The target is the ThiamineS protein from Methanobacterium.

Target sequence: MKINVKVGNNEDTVTISGEKTIKDLLESMEIAAETVVVKKNDYIVIDEEILEDGDSIEVIQVIYGG

Starting nanobody, numbered sequentially along its chain: ELQLVESGGGLVQAGGSLTVSCAASGDTQNIFRMGWSRQAPGKERELVAEIDVFGRINYADTVKGRFTISRDNAKNTLYLQMNSLKPEDTAMYYCAAATEVTPPGSYDHWGQGTQVTVSG

In silico complex, binder last:
Amino acid sequence: MKINVKVGNNEDTVTISGEKTIKDLLESMEIAAETVVVKKNDYIVIDEEILEDGDSIEVIQVIYGG
Amino acid sequence: ELQLVESGGGLVQAGGSLTVSCAASGDTQNIFRMGWSRQAPGKERELVAEIDVFGRINYADTVKGRFTISRDNAKNTLYLQMNSLKPEDTAMYYCAAATEVTPPGSYDHWGQGTQVTVSG
Repeated sequence: MKINVKVGNNEDTVTISGEKTIKDLLESMEIAAETVVVKKNDYIVIDEEILEDGDSIEVIQVIYGG
Repeated sequence: ELQLVESGGGLVQAGGSLTVSCAASGDTQNIFRMGWSRQAPGKERELVAEIDVFGRINYADTVKGRFTISRDNAKNTLYLQMNSLKPEDTAMYYCAAATEVTPPGSYDHWGQGTQVTVSG
């Protein structure tokens, strides 16, 4: 399946085989889940949310003091 | 089909510097992560450095501070700048790519390799 992923100013389409979650995606990029907020199709989701074909995922850095 | 071709290997003195390049061609739009691995004769292949399409970088501890990975998306070219080279860096250096979301260090396409030899 294919999903669109945006991380900061970088956006690309990536391919996933098998059932994977937001947590699996974050781990593949070595992003600590507690440091980001993730939107799936414009809704904020938890990291156990399952990825579906055609999803739009936005990984947003949590900003403190800046 | 995705093809990876390395270049830039050679002989260099210990303490010297060398840059190796990997040109990606074909189905490059599916690349999720690219990286460099190396293998010395009689040893297992080991991950050296990797970079994904979002700019996330990982280095092996043995090369941190000496090697720099970078990617020129406009040219689909991956670079490895190697400074302060040591004899133990002597190996065949392979370009690799993952075309799916996979754990770090996991690749499905490999180049032919380019030899780096560090003397002295």

All structures here are computer models, and the effects on binding are predicted from them rather than measured.

The first step introduces V53F+F54Y in the binder's CDR2 loop, and in the models this variant looks like a better binder than the starting design. Val53 touched only target Asp12, whereas the larger Phe53 also reaches Val5, Glu11, Val14 and Met29. Tyr54 gives up target Val5 and Val14, stays against Val7, Asn10 and Met29, and adds a hydrogen bond to the Met29 backbone. Elsewhere, binder Asn30 gains hydrogen bonds to target Asp12 and Thr13, while binder Arg56 loses its contacts with Met29 and Ile31. The two rings plausibly cover this largely hydrophobic patch more fully, although this step cannot divide the credit. The double mutant becomes the baseline.

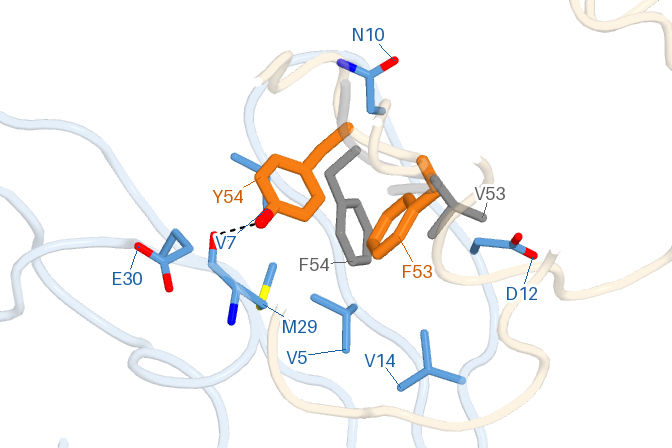
V53F+F54Y, with old side chains in gray, new ones in orange, and target residues including Val5, Val7, Val14 and Met29 in blue. These views use one predicted model apiece and draw its polar contacts as dashes; the text follows the consensus of the predictions, so the two can differ.

Were the binder to take on Y54L+P104E, in CDR2 and CDR3, the predicted result would be a large loss of binding. The variant has no reliable bound model, so only the old contacts offer clues. Leucine cannot supply the side-chain hydrogen bond from Tyr54 to target Met29, and glutamate puts a negative charge where Pro104 rested on target Glu30. Either mutation could be responsible, and neither is kept.

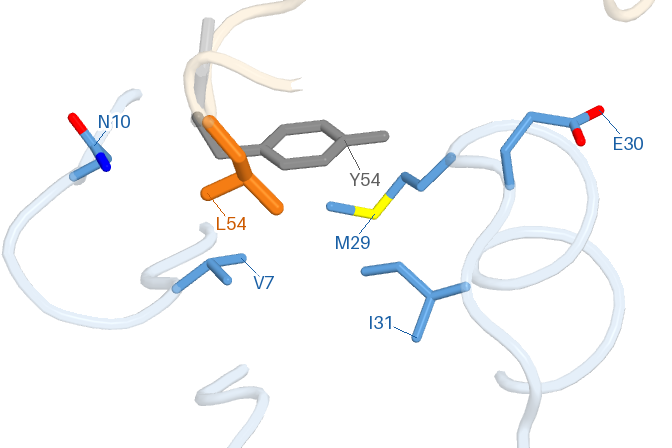
Y54L overlaid on the baseline pose, near target Val7, Asn10, Met29 and Ile31.

A first look at the prediction for N30K, in CDR1, suggests that it hurts binding badly. Binder Asn30 lies against target Thr13 and hydrogen-bonds to its backbone and to Asp12. Lysine might seem a good partner for an aspartate, but no dependable pose emerges. A long, flexible amine probably cannot reproduce the geometry of the short amide, and Asn30 stays.

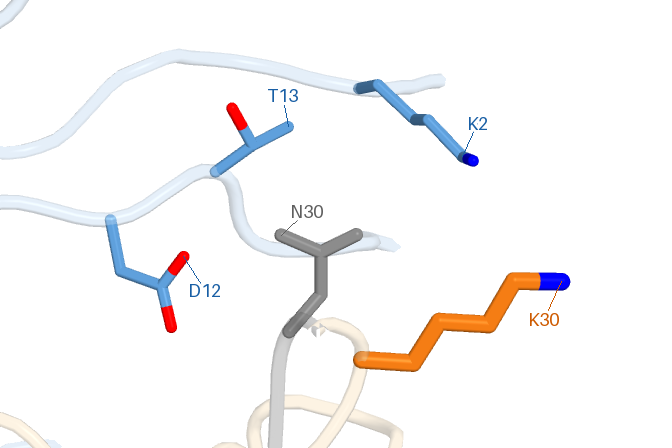
N30K overlaid on the baseline pose, with target Lys2, Asp12 and Thr13.

With I31S+E100S, the binder likely ranks far below the baseline in predicted binding, and its placement on the target becomes uncertain. Ile31 in CDR1 only grazes target Asp12, while Glu100 in CDR3 lies along target Thr15 and hydrogen-bonds to Ser17. Serine may be too short to replace Glu100, or Ile31 may support its own loop. The pair is dropped without separating these possibilities.

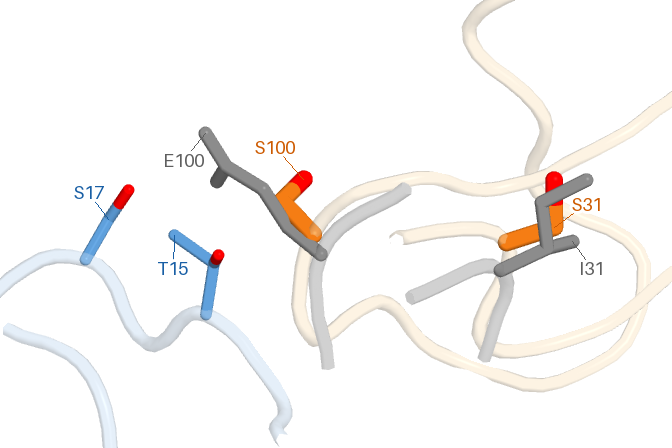
I31S+E100S superimposed on the baseline pose, with target Thr15 and Ser17.

Carrying N30S, the binder is predicted to interact with the target much more weakly than the baseline does. The models settle on no clear complex. Serine is polar, but it may be unable to span target Asp12 and the Thr13 backbone. Since longer and shorter replacements both fare poorly, the position appears to need the particular reach of asparagine, which is retained.

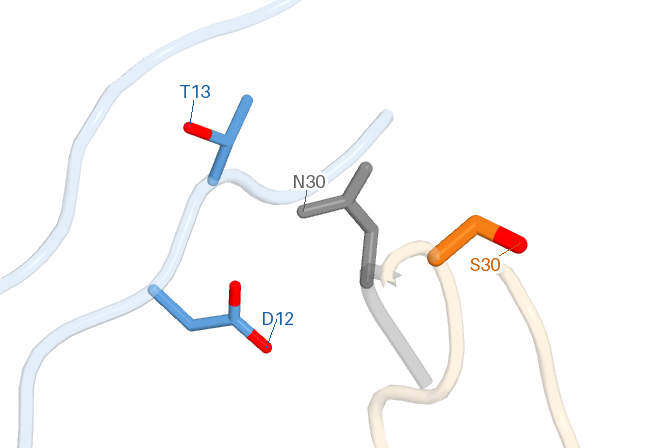
N30S placed on the baseline pose, beside target Asp12 and Thr13.

The F53A variant looks, by prediction, like a far worse binder than the baseline and is set aside. Alanine removes the ring that touches target Val5, Glu11, Asp12, Val14 and Met29, and no trustworthy pose remains. A lone methyl group presumably leaves most of that surface uncovered.

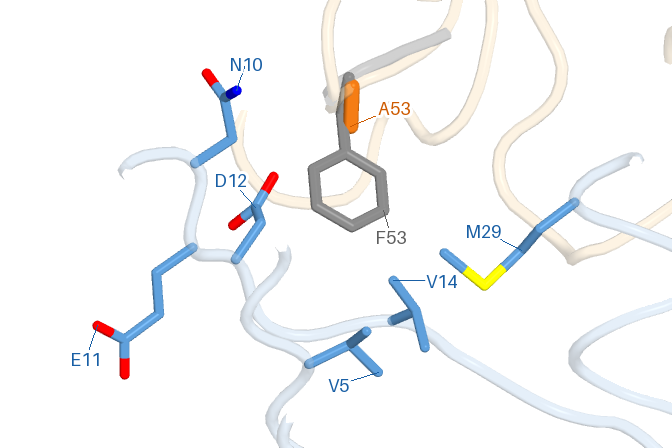
F53A on the baseline pose, with target residues including Val5, Asp12, Val14 and Met29.

If the binder took on R56K+E100D, the expected result would be a steep loss of binding. Both mutations preserve charge, yet the variant cannot be placed with confidence. Lysine lacks the flat guanidinium group of Arg56, a CDR2 residue resting on target Glu30, and aspartate shortens the reach toward target Thr15 and Ser17. Shape seems to matter at one or both sites, and the baseline stands.

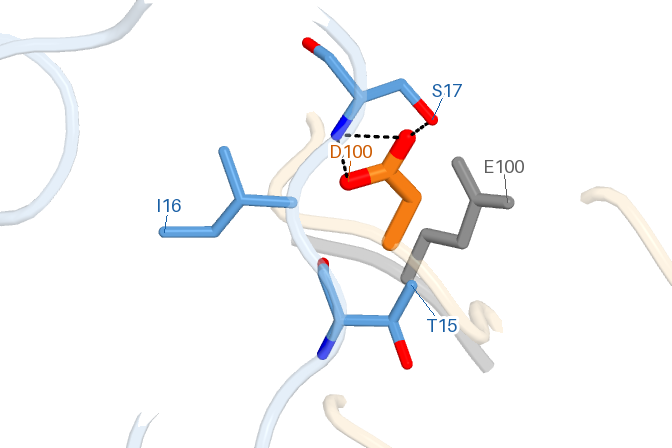
E100D with target Thr15, Ile16 and Ser17.

In brief, F53I seems to hurt predicted binding severely, so it is not adopted. Its bound arrangement is too uncertain to interpret. Isoleucine is hydrophobic, but it is smaller than phenylalanine and branches close to the backbone, so it probably cannot extend across target Val5, Val14 and Met29 as the ring does.

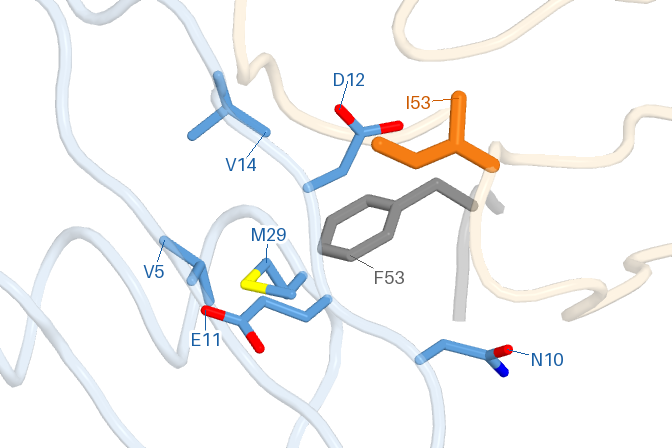
F53I among target residues including Val5, Asp12, Val14 and Met29.

With P104S, the design is expected to rank far below the baseline as a binder. Pro104 leans on target Glu30, and the serine variant yields no convincing pose. That modest contact hardly explains so large an effect. Proline also restricts the backbone and may hold CDR3 in a suitable shape, and it remains in place.

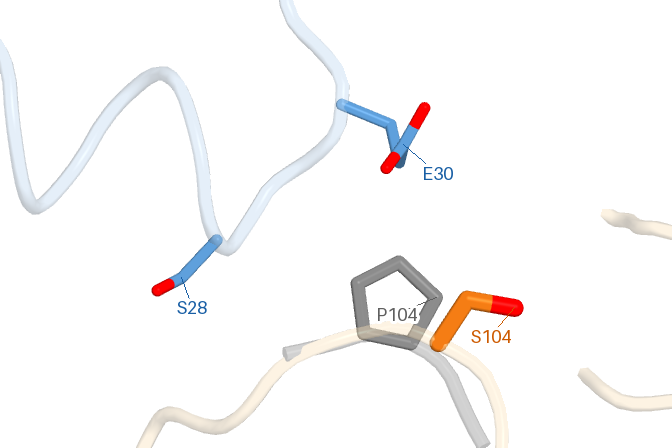
P104S overlaid on the baseline pose, near target Ser28 and Glu30.

Carrying D52L in CDR2, the binder forms a modelled interaction that is much stronger than that of the baseline. Asp52 scarcely reached target Met29, whereas Leu52 packs against it. Binder Arg56 gains a hydrogen bond to the backbone of target Glu30, and binder Asn58 also bonds to that residue, although binder Glu50 now sits near its like charge. Leucine probably suits the nonpolar methionine better than a carboxylate, which is costly to withdraw from water. D52L joins the baseline.

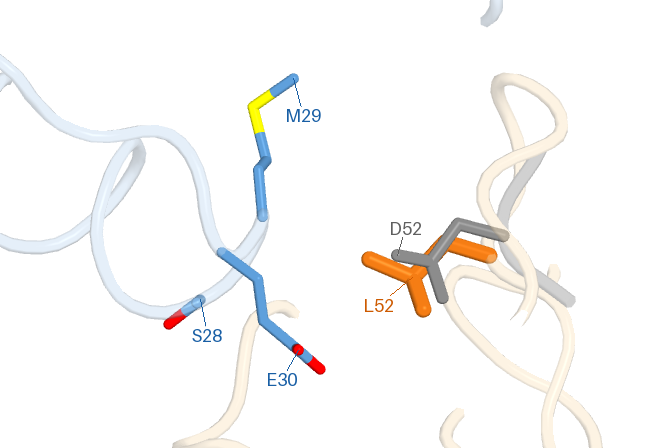
D52L beside target Ser28, Met29 and Glu30.

The E100D variant, now made alone, looks like a worse binder than the baseline in the models. Asp100 still touches target Thr15 and hydrogen-bonds to Ser17, so the contacts do not explain the loss. The shorter side chain may make them with poorer geometry. Glu100 is kept.

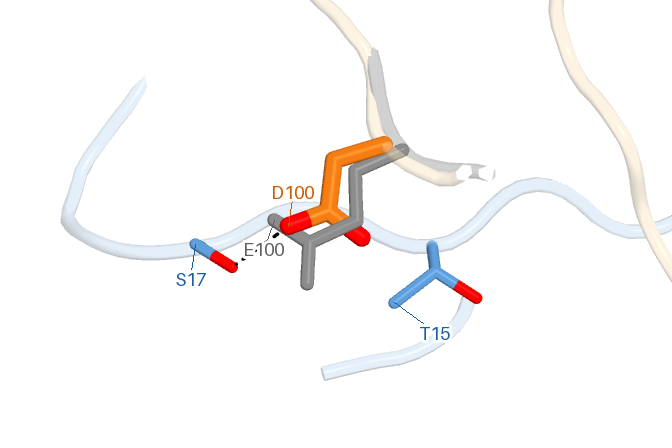
E100D next to target Thr15 and Ser17.

Were the binder to take on R56Y, predicted binding would be about unchanged. Tyr56 still lies against target Glu30, but arginine's salt bridge and its hydrogen bond to the Glu30 backbone disappear, as does the bond from binder Asn58. These polar links may bring little net benefit in competition with water, or the ring may compensate for them. With no clear gain, Arg56 stays.

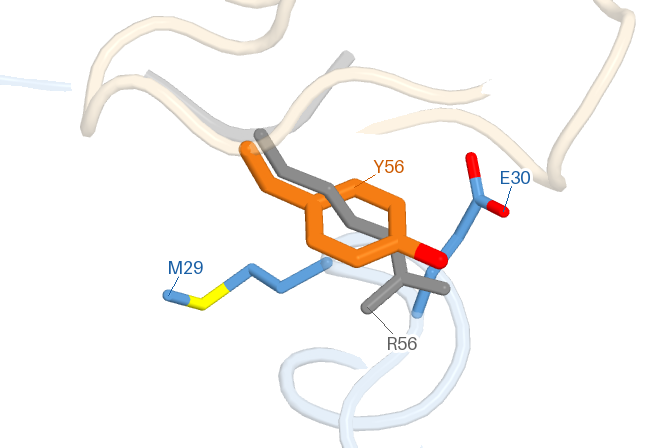
R56Y with target Met29 and Glu30.

A quick reading of the prediction for Y54V is that it hurts binding greatly. Tyr54 contacts target Val7, Met29 and Ile31, bonds through its own backbone to Asn10, and bonds to the backbone of Met29. Val54 keeps only the Val7 contact. Binder Leu52 and Pro104 pick up new packing, but binder Asn30 loses its hold on target Asp12 and Thr13. Tyrosine thus appears to help seat CDR1 as well, and it is retained.

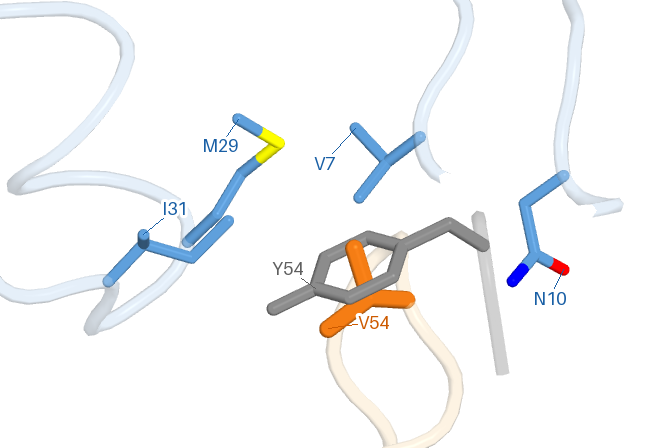
Y54V with target Val7, Asn10, Met29 and Ile31.

With E50A in CDR2, the binder likely ranks above the baseline in computed binding. Glu50 sat close to the negative charge of target Glu30, whereas Ala50 makes no persistent contact with the target. Relief of repulsion is the probable explanation, and the gain comes even though binder Arg56 loses its salt bridge to Glu30. A mutation can therefore help without adding a contact. E50A is carried forward.

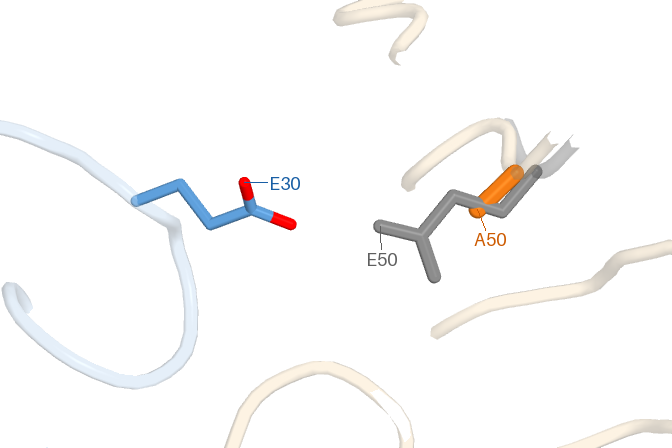
E50A and target Glu30.

Bearing F53M, the binder makes a far weaker predicted interaction than the baseline. Met53 touches only target Asp12, giving up Val5, Val14 and Met29. Methionine is long and nonpolar, but its flexible chain apparently cannot stand in for a broad, rigid ring. The mutation is discarded.

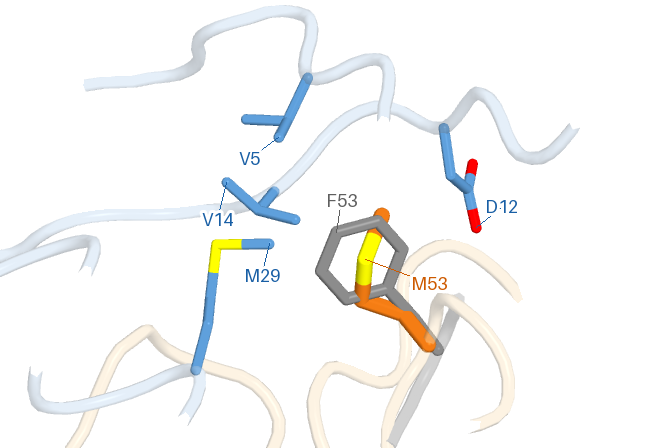
F53M with target Val5, Asp12, Val14 and Met29.

The L52P variant is predicted to be a much poorer binder than the baseline. Leu52 rests on target Met29, and with proline there is no dependable model of the complex. Proline has less reach and lacks a backbone amide hydrogen, so it may both lose that packing and distort the loop presenting binder Phe53 and Tyr54. Leucine stays.

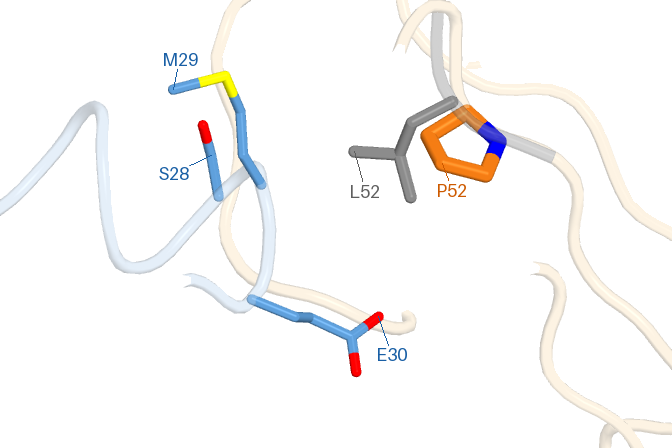
L52P near target Ser28, Met29 and Glu30.

Should the binder take on T102D in CDR3, the computed result would be a large loss of binding. Asp102 forms a salt bridge with target Lys20, and binder Arg56 regains its bridge to Glu30, but the hydrogen bond from the Thr102 backbone to target Ser28 is gone. The new ion pairs may not repay the lost bond and the cost of bringing a charge into the interface. The baseline is unchanged.

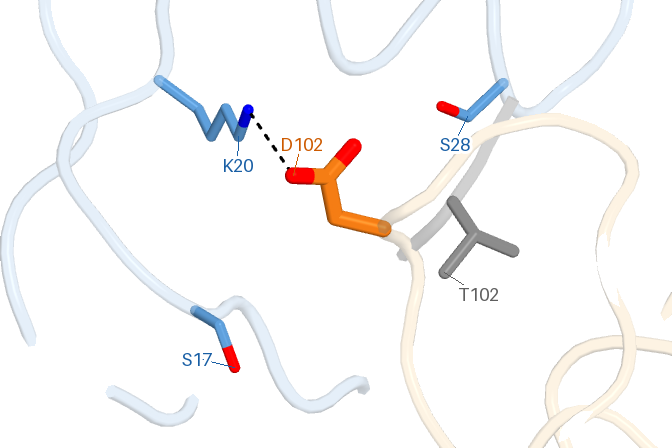
T102D with target Ser17, Lys20 and Ser28.

Put briefly, Y54F seems to damage predicted binding heavily. This reversal removes only a hydroxyl group, and Phe54 still touches target Val7, Asn10 and Met29. However, the hydrogen bonds to Asn10 and the Met29 backbone vanish along with the Ile31 contact, and binder Asn30 again lets go of target Asp12 and Thr13. The hydroxyl probably fixes the ring in a position on which other contacts depend, so Tyr54 remains.

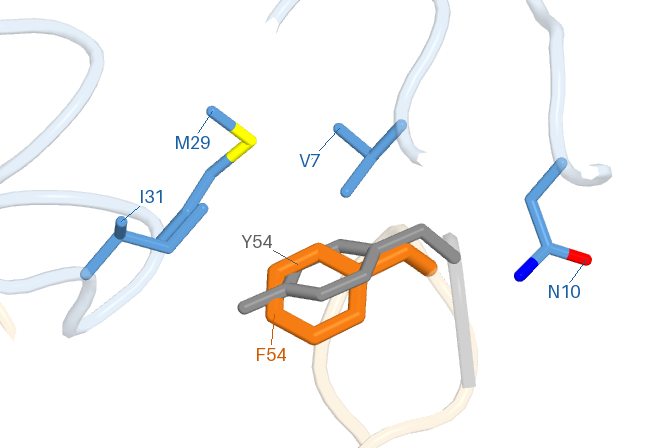
Y54F beside target Val7, Asn10, Met29 and Ile31.

With F53V, which restores the starting residue, the binder is predicted to rank far below the baseline. Val53 reaches only target Asp12, and binder Asn30 loses its contacts with Asp12 and Thr13. Together with Y54F, this suggests that both mutations from the first step matter in the present baseline. Phe53 is kept.

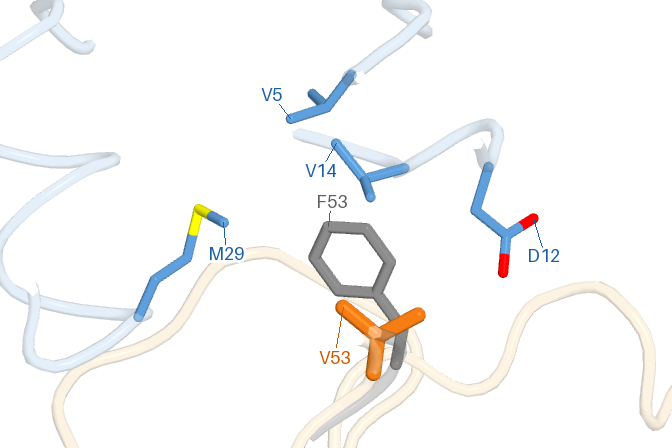
F53V beside target Val5, Asp12, Val14 and Met29.

The best design overall carries E50A+D52L+V53F+F54Y. Its interface is modelled with confidence, and it is predicted to bind far better than the starting nanobody.

Final sequence: ELQLVESGGGLVQAGGSLTVSCAASGDTQNIFRMGWSRQAPGKERELVAAILFYGRINYADTVKGRFTISRDNAKNTLYLQMNSLKPEDTAMYYCAAATEVTPPGSYDHWGQGTQVTVSG

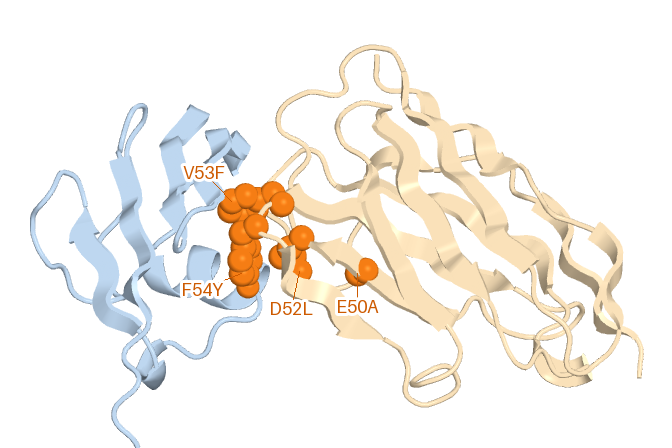
The whole final complex, with the target in pale blue, the binder in pale orange, and the side chains changed by E50A+D52L+V53F+F54Y as orange spheres.

The predictions favor a binder whose CDR2 covers the target's hydrophobic surface at Val5, Val7, Val14, Met29 and Ile31. That means leucine at binder position 52, a phenylalanine ring at 53, and tyrosine at 54, whose hydroxyl can reach the target backbone. Around this core, they favor binder Asn30 against target Asp12 and Thr13, the full length of binder Glu100 against Thr15 and Ser17, and Thr102 and Pro104 in CDR3. Binder Phe32 and Val101 add hydrophobic packing, though neither is varied here.

Near target Glu30, the models prefer a small neutral residue to glutamate at binder position 50 and accept either arginine or tyrosine at 56. They disfavor acidic side chains at 50, 52 and 102, proline at 52, and nonaromatic replacements at 53 or 54. On this surface, predicted binding follows close packing and well-placed hydrogen bonds more than it follows added salt bridges.